The starting design was a 121-residue nanobody (VHH) modelled against a DUF6471 domain-containing protein from Pseudomonadota.

Target sequence: MLAHYAIPIDKDALNTRASNLLKAELRRAGVGYAELCQRLAIIGVNESYKGVANKINRGTFSFVFFMQCMKVLDVKEVRL

Starting design: QWQLVESGGGLVQAGGSLRLSCTASGRGFSKYIMGWYRQTAGNEREWVAFITSSGYALYADSVKGRFTISRDNAKNTVYLQMNSLKPEDTAVYYCARHAGGGYPAADVAYWGQGTPVTVSS

In silico complex, binder last:
Amino acid sequence: MLAHYAIPIDKDALNTRASNLLKAELRRAGVGYAELCQRLAIIGVNESYKGVANKINRGTFSFVFFMQCMKVLDVKEVRL
Amino acid sequence: QWQLVESGGGLVQAGGSLRLSCTASGRGFSKYIMGWYRQTAGNEREWVAFITSSGYALYADSVKGRFTISRDNAKNTVYLQMNSLKPEDTAVYYCARHAGGGYPAADVAYWGQGTPVTVSS
């Protein structure tokens, strides 16, 4: 066993942090969910508005989805 | 019902320029991705350029730096400015409105009838 007394990971806090990180980049770019959906669609990421909104609000999106968002926002660096 | 009418095609010498226009009849033009596609005889229709509601554009590699897509939402019109034309650009050019309203935006919902462009050497 690597550790007997592992500190619990607060997944809800991390999900909220992930959500807020992506929202911050959207706010900085001036891009709402509707426009993000359109940009994702033109690079072949086929998500509905509701699907994108739910993913972002819950903070449970994949890292690939996050990278796709950064690509269409022209974001090269993200501070955690 | 949505209708898309392309204009501006014609015969032009290599190195020349053309500006294609596509006027839409339909509500909510400003909400949709608009696209330009082209087709040569015996081949499938190929993507040329897309433009989002906000004006974010993406181009096929074969036309980058030579073609510019733009839109005028007040006139329900999308444009394709084609510069430095090559004989390989010879095709019928089609305007497209992509899907919206909860449908996948990558899907084309309406096509125009096309405008022919011929680039002579």

The binder sat against a target helix, mainly through CDR2 (residues are numbered sequentially along each chain, not by an antibody scheme). Its Thr52 and Ser54 hydrogen-bonded to target Glu35, and its Lys31 and Ser53 to target Gln38. Binder Ile33, Phe50, Tyr56 and Leu58 gathered around target Ile42.

All structures and binding outcomes were predicted from modelled interfaces, not measured. Each step altered the baseline, the best binder up to that point.

## Step 1: Lys31Thr

The predicted consequence of Lys31Thr was stronger binding, and the variant became the baseline. This CDR1 position kept its backbone hydrogen bond to target Gln38, so the contacts did not explain the gain.

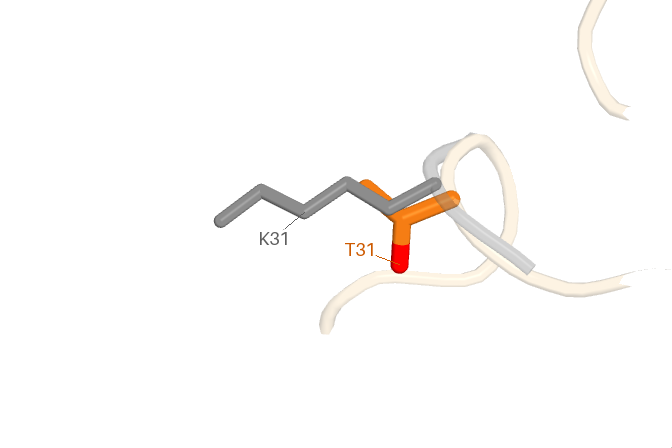
Lys31Thr, with the old side chain gray and the new one orange; target residues, blue when drawn, are too distant to appear. The close-ups each come from a single predicted structure, whose polar contacts are dashed; the discussion ignores those that don't recur across predictions.

## Step 2: Tyr56Gly and Ala105Thr

Tyr56Gly with Ala105Thr was flagged for a large predicted affinity loss and was discarded. Tyr56 had rested against target Arg39, Ile42 and Val72, whereas Ala105 in CDR3 only grazed target Ala41 and Asn46. The variant could not be placed reliably. Losing the aromatic ring seemed the likelier cause, although neither substitution was tested alone.

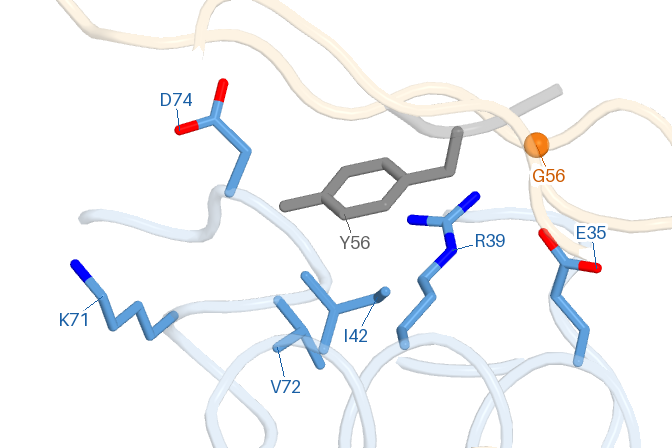
Tyr56Gly near target Arg39, Ile42 and Val72.

## Step 3: Pro104Tyr

With Pro104Tyr, the binder ended up binding worse in the model, and proline stayed. Neither residue at this CDR3 position made a consistent target contact. Proline restricts the backbone, so the loss may have reflected a change in loop shape.

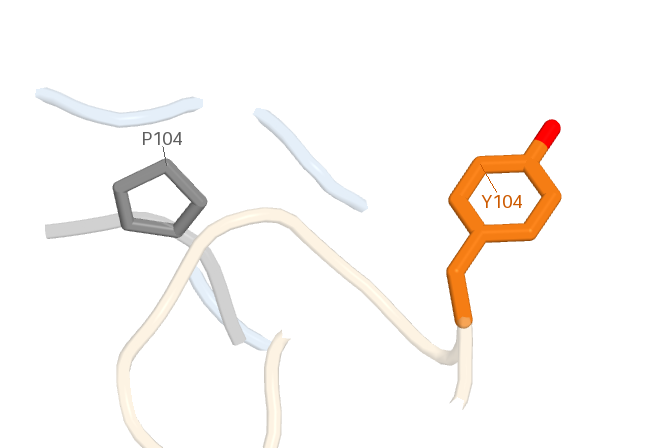
Pro104Tyr, with the old binder superposed on the new pose and no target residue close enough to draw.

## Step 4: Tyr56Arg

Tyr56Arg sharply lowered predicted affinity and was rejected. No dependable binding mode emerged. A flexible, positively charged side chain was probably a poor replacement for a ring lying against target Ile42 and Val72, and it may have repelled target Arg39.

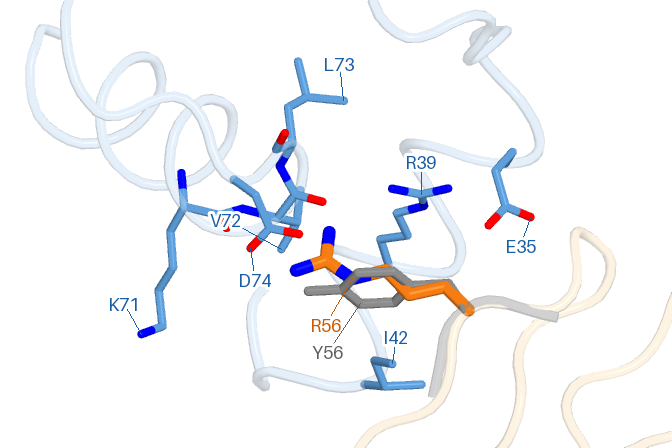
Tyr56Arg superposed on the earlier pose, near target Arg39, Ile42, Val72 and Asp74.

## Step 5: Thr52Tyr and Ser53Leu

In predicted binding, the variant carrying Thr52Tyr and Ser53Leu was severely impaired, and the baseline stood. Thr52 had fitted against target Glu35, Gln38 and Arg39, hydrogen-bonding to the first, while Ser53 bonded to Gln38. The variant's placement was uncertain. Two bulky residues plausibly crowded this polar patch, but their effects could not be separated.

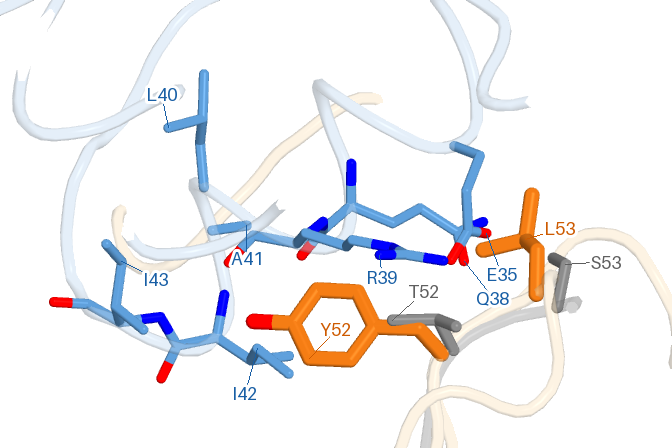
Thr52Tyr and Ser53Leu superposed on the earlier pose, near target Glu35, Gln38 and Arg39.

## Step 6: Tyr56Asp

Tyr56Asp resulted in much weaker predicted binding and was dropped. Although aspartate could in principle pair with target Arg39, no credible complex formed. Together with the arginine result, this suggested that the site needed a broad packing surface more than a charge of either sign.

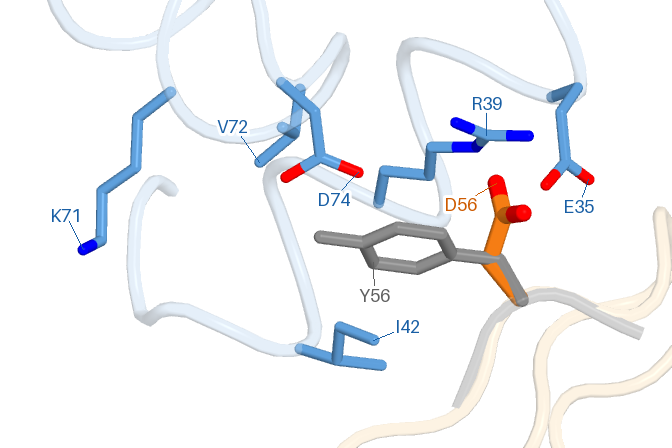
Tyr56Asp superposed on the earlier pose, near target Arg39, Ile42, Val72 and Asp74.

## Step 7: Ser53Asn

Ser53Asn was flagged for a steep fall in computed affinity, so serine remained. It had hydrogen-bonded to target Gln38 through both backbone and side chain, whereas the variant found no reliable pose. Asparagine is also polar, which suggested that serine's small size mattered.

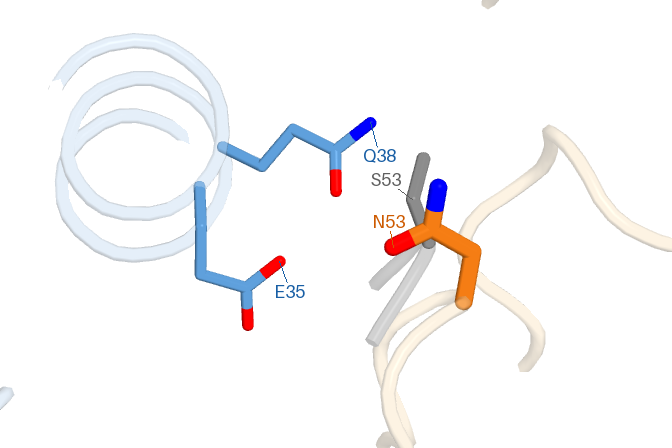
Ser53Asn near target Glu35 and Gln38.

## Step 8: Thr52Ser and Tyr56Trp

With Thr52Ser and Tyr56Trp, the binder was predicted to bind far better, and both entered the baseline. Ser52 kept the hydrogen bond to target Glu35 but gave up threonine's packing. Trp56 still covered target Arg39, Ile42 and Val72, reached Ile43 as well, and hydrogen-bonded to Asp74 and the Val72 backbone. The indole, with its larger surface and NH donor, offered a plausible explanation, but no variant isolated it from Thr52Ser.

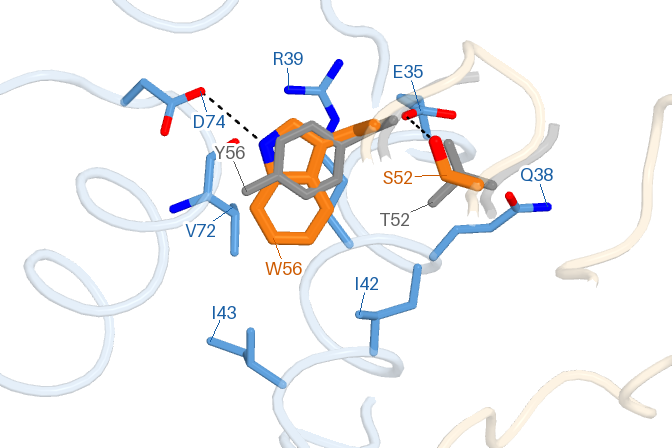
Thr52Ser and Tyr56Trp near target Glu35, Arg39, Ile42, Ile43, Val72 and Asp74.

## Step 9: Ile33Thr

Ile33Thr greatly reduced predicted affinity and was not kept. Ile33 in CDR1 had lain against target Gln38 and Ile42; with threonine, the binder's position became uncertain. Threonine is similarly branched but shorter and more polar, and probably covered the hydrophobic Ile42 less well.

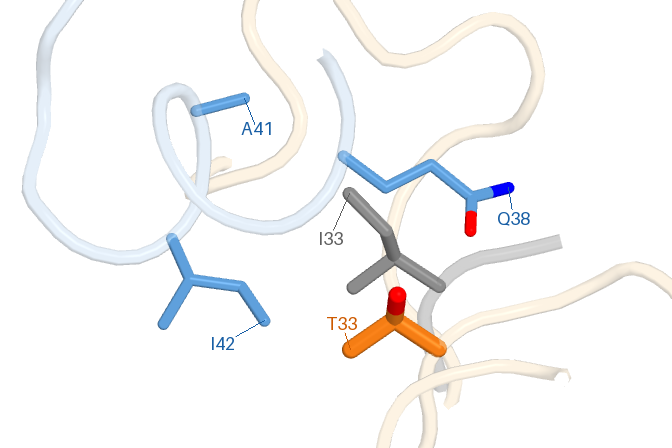
Ile33Thr near target Gln38, Ala41 and Ile42.

## Step 10: Ser54Trp and Tyr103Ile

The variant combining Ser54Trp and Tyr103Ile was badly impaired in modelled binding and was set aside. In the baseline, Ser54 hydrogen-bonded to target Glu35 and Arg39, while Tyr103 in CDR3 merely brushed target Ala41. No trustworthy pose was obtained. Disruption of the serine's bonds seemed the more probable cause, though Tyr103Ile could have contributed.

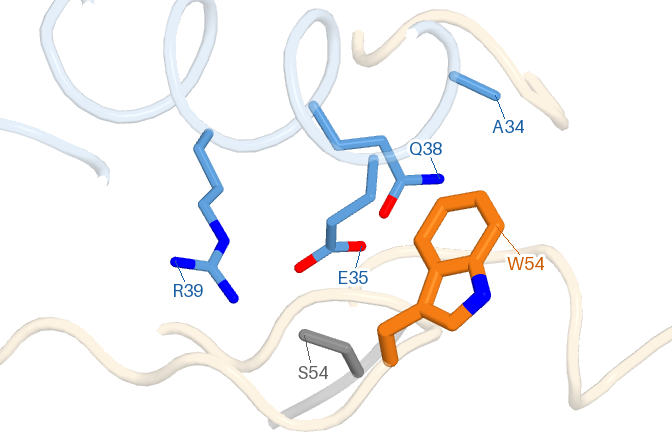
Ser54Trp near target Ala34, Glu35, Gln38 and Arg39.

## Step 11: Ser54Ile

The consequence of Ser54Ile was far weaker predicted binding, leaving the baseline unchanged. Isoleucine still leaned on target Glu35, but the position lost its hydrogen bonds to Glu35 and Arg39. A new bond from binder Ser53 to Glu35 apparently could not compensate for placing a hydrocarbon beside two charged residues.

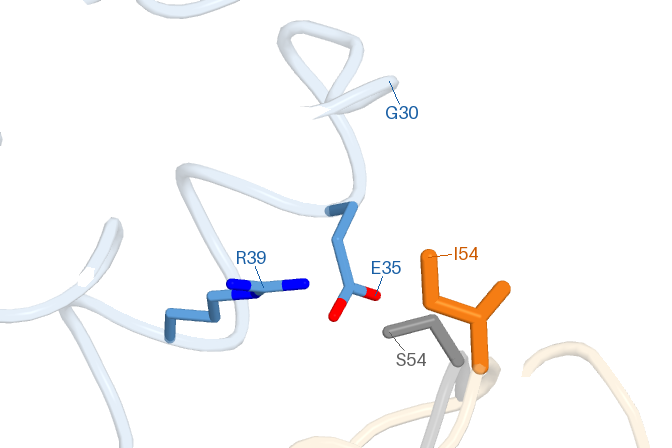
Ser54Ile near target Gly30, Glu35 and Arg39.

## Step 12: Ile33Pro

Ile33Pro was flagged for a major loss of predicted affinity and was rejected. The model gave no convincing placement. Proline may have removed the packing against target Gln38 and Ile42, distorted the binder's backbone, or both.

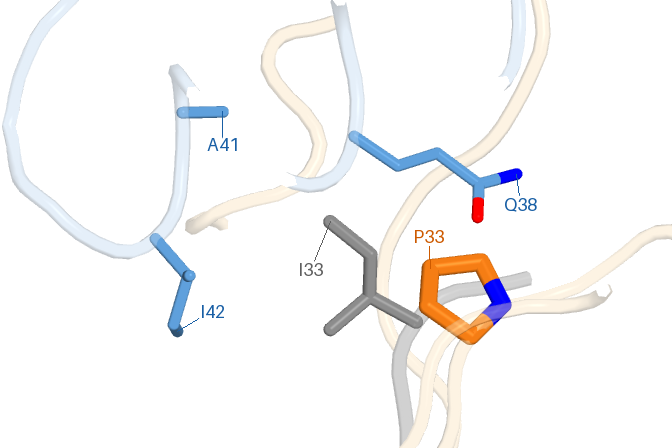
Ile33Pro near target Gln38, Ala41 and Ile42.

## Step 13: Ile33Leu and Ser54Met

As for Ile33Leu with Ser54Met, the binder ended up with far worse predicted binding, and neither was retained. Leu33 preserved the contacts with target Gln38 and Ile42. Met54 kept the packing and backbone hydrogen bond to target Glu35, but lost serine's side-chain bonds to Glu35 and Arg39.

The binder also shifted: its Ser53 gained a bond to Glu35 and its Ala106 met target Asn46, while its Trp56 lost the bond to the target Val72 backbone. The result fitted a need for the Ser54 hydroxyl, without excluding a cost from leucine.

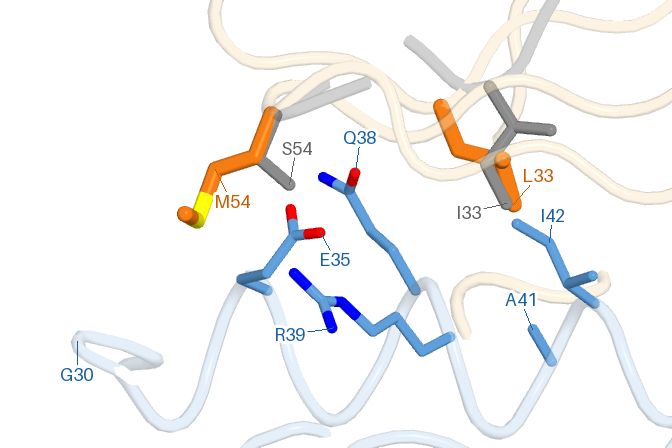
Ile33Leu and Ser54Met near target Glu35, Gln38, Arg39 and Ile42.

## Step 14: Tyr32Trp

Tyr32Trp left predicted affinity about the same and was not carried forward. Either ring at this CDR1 position only skimmed target Gln38. Binder Ser54 lost its backbone bond to target Glu35 and its bond to Arg39, suggesting that these mattered less than its remaining side-chain bond to Glu35.

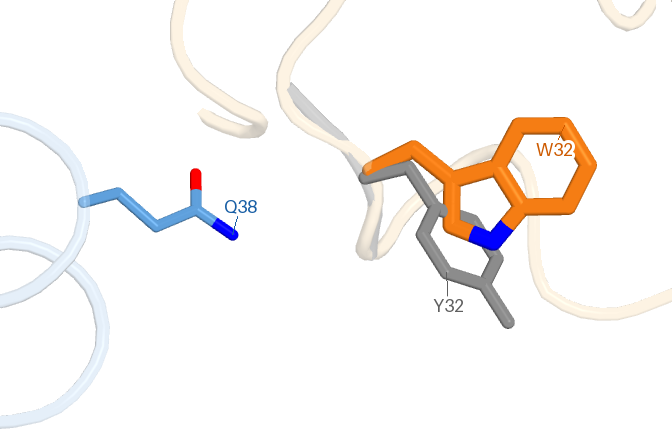
Tyr32Trp near target Gln38.

## Step 15: Tyr103Met

In computed binding, the Tyr103Met variant was essentially unchanged, and the baseline stood. Tyrosine's marginal contact with target Ala41 disappeared at no evident cost, consistent with a peripheral role for this CDR3 side chain.

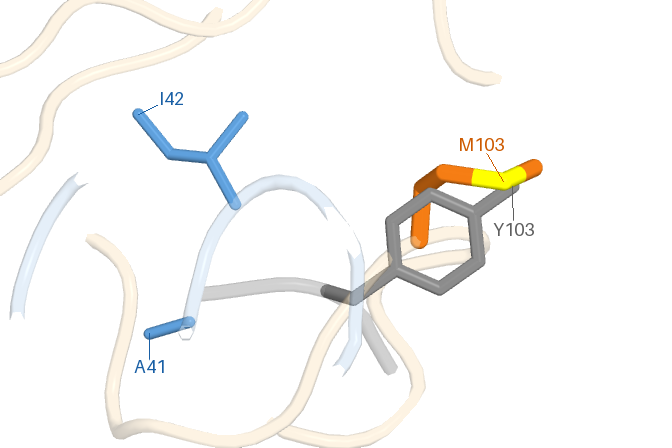
Tyr103Met near target Ala41 and Ile42.

## Step 16: Tyr103Ala

Tyr103Ala resulted in stronger predicted binding and joined the baseline. Alanine made only glancing contact with target Ala41 and Asn46, too little to explain the gain. In the resulting model, binder Pro104 lay against target Asn46 and binder Ala105 against target Ile42, so the smaller residue may have let CDR3 settle closer.

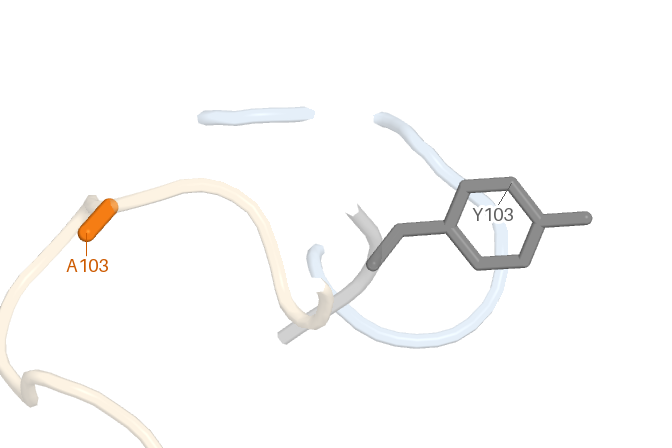
Tyr103Ala, with the old binder superposed on the new pose and no target residue close enough to draw.

## The final design

The best design carried Lys31Thr, Thr52Ser, Tyr56Trp and Tyr103Ala. It had a confidently modelled interface and was predicted to bind far better than the start. Its Trp56 retained the hydrogen bond to the target Val72 backbone, though not the one to Asp74.

Final sequence: QWQLVESGGGLVQAGGSLRLSCTASGRGFSTYIMGWYRQTAGNEREWVAFISSSGWALYADSVKGRFTISRDNAKNTVYLQMNSLKPEDTAVYYCARHAGGGAPAADVAYWGQGTPVTVSS

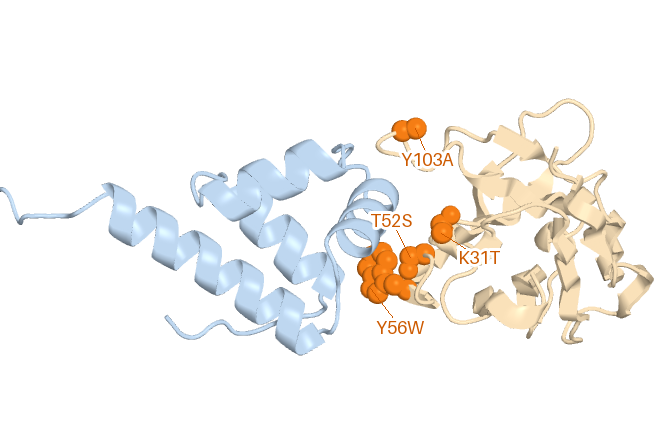
The final complex, with the target pale blue, the binder pale orange and side chains differing from the start as orange spheres.

## What the predictions favored

The predictions favored hydrophobic cover for target Ile42, supplied by binder Ile33, Phe50, Trp56 and Leu58, although positions 50 and 58 were never varied. Position 56 did best with a large aromatic residue, particularly tryptophan in combination with Ser52. Facing target Glu35, Gln38 and Arg39, binder positions 52 to 54 suited small, hydroxyl-bearing side chains. At the edge of the interface, the models preferred Thr31, Ala103 and Pro104. They argued against charge at position 56, threonine or proline at 33, and bulkier residues at 52 to 54, even the polar asparagine at 53.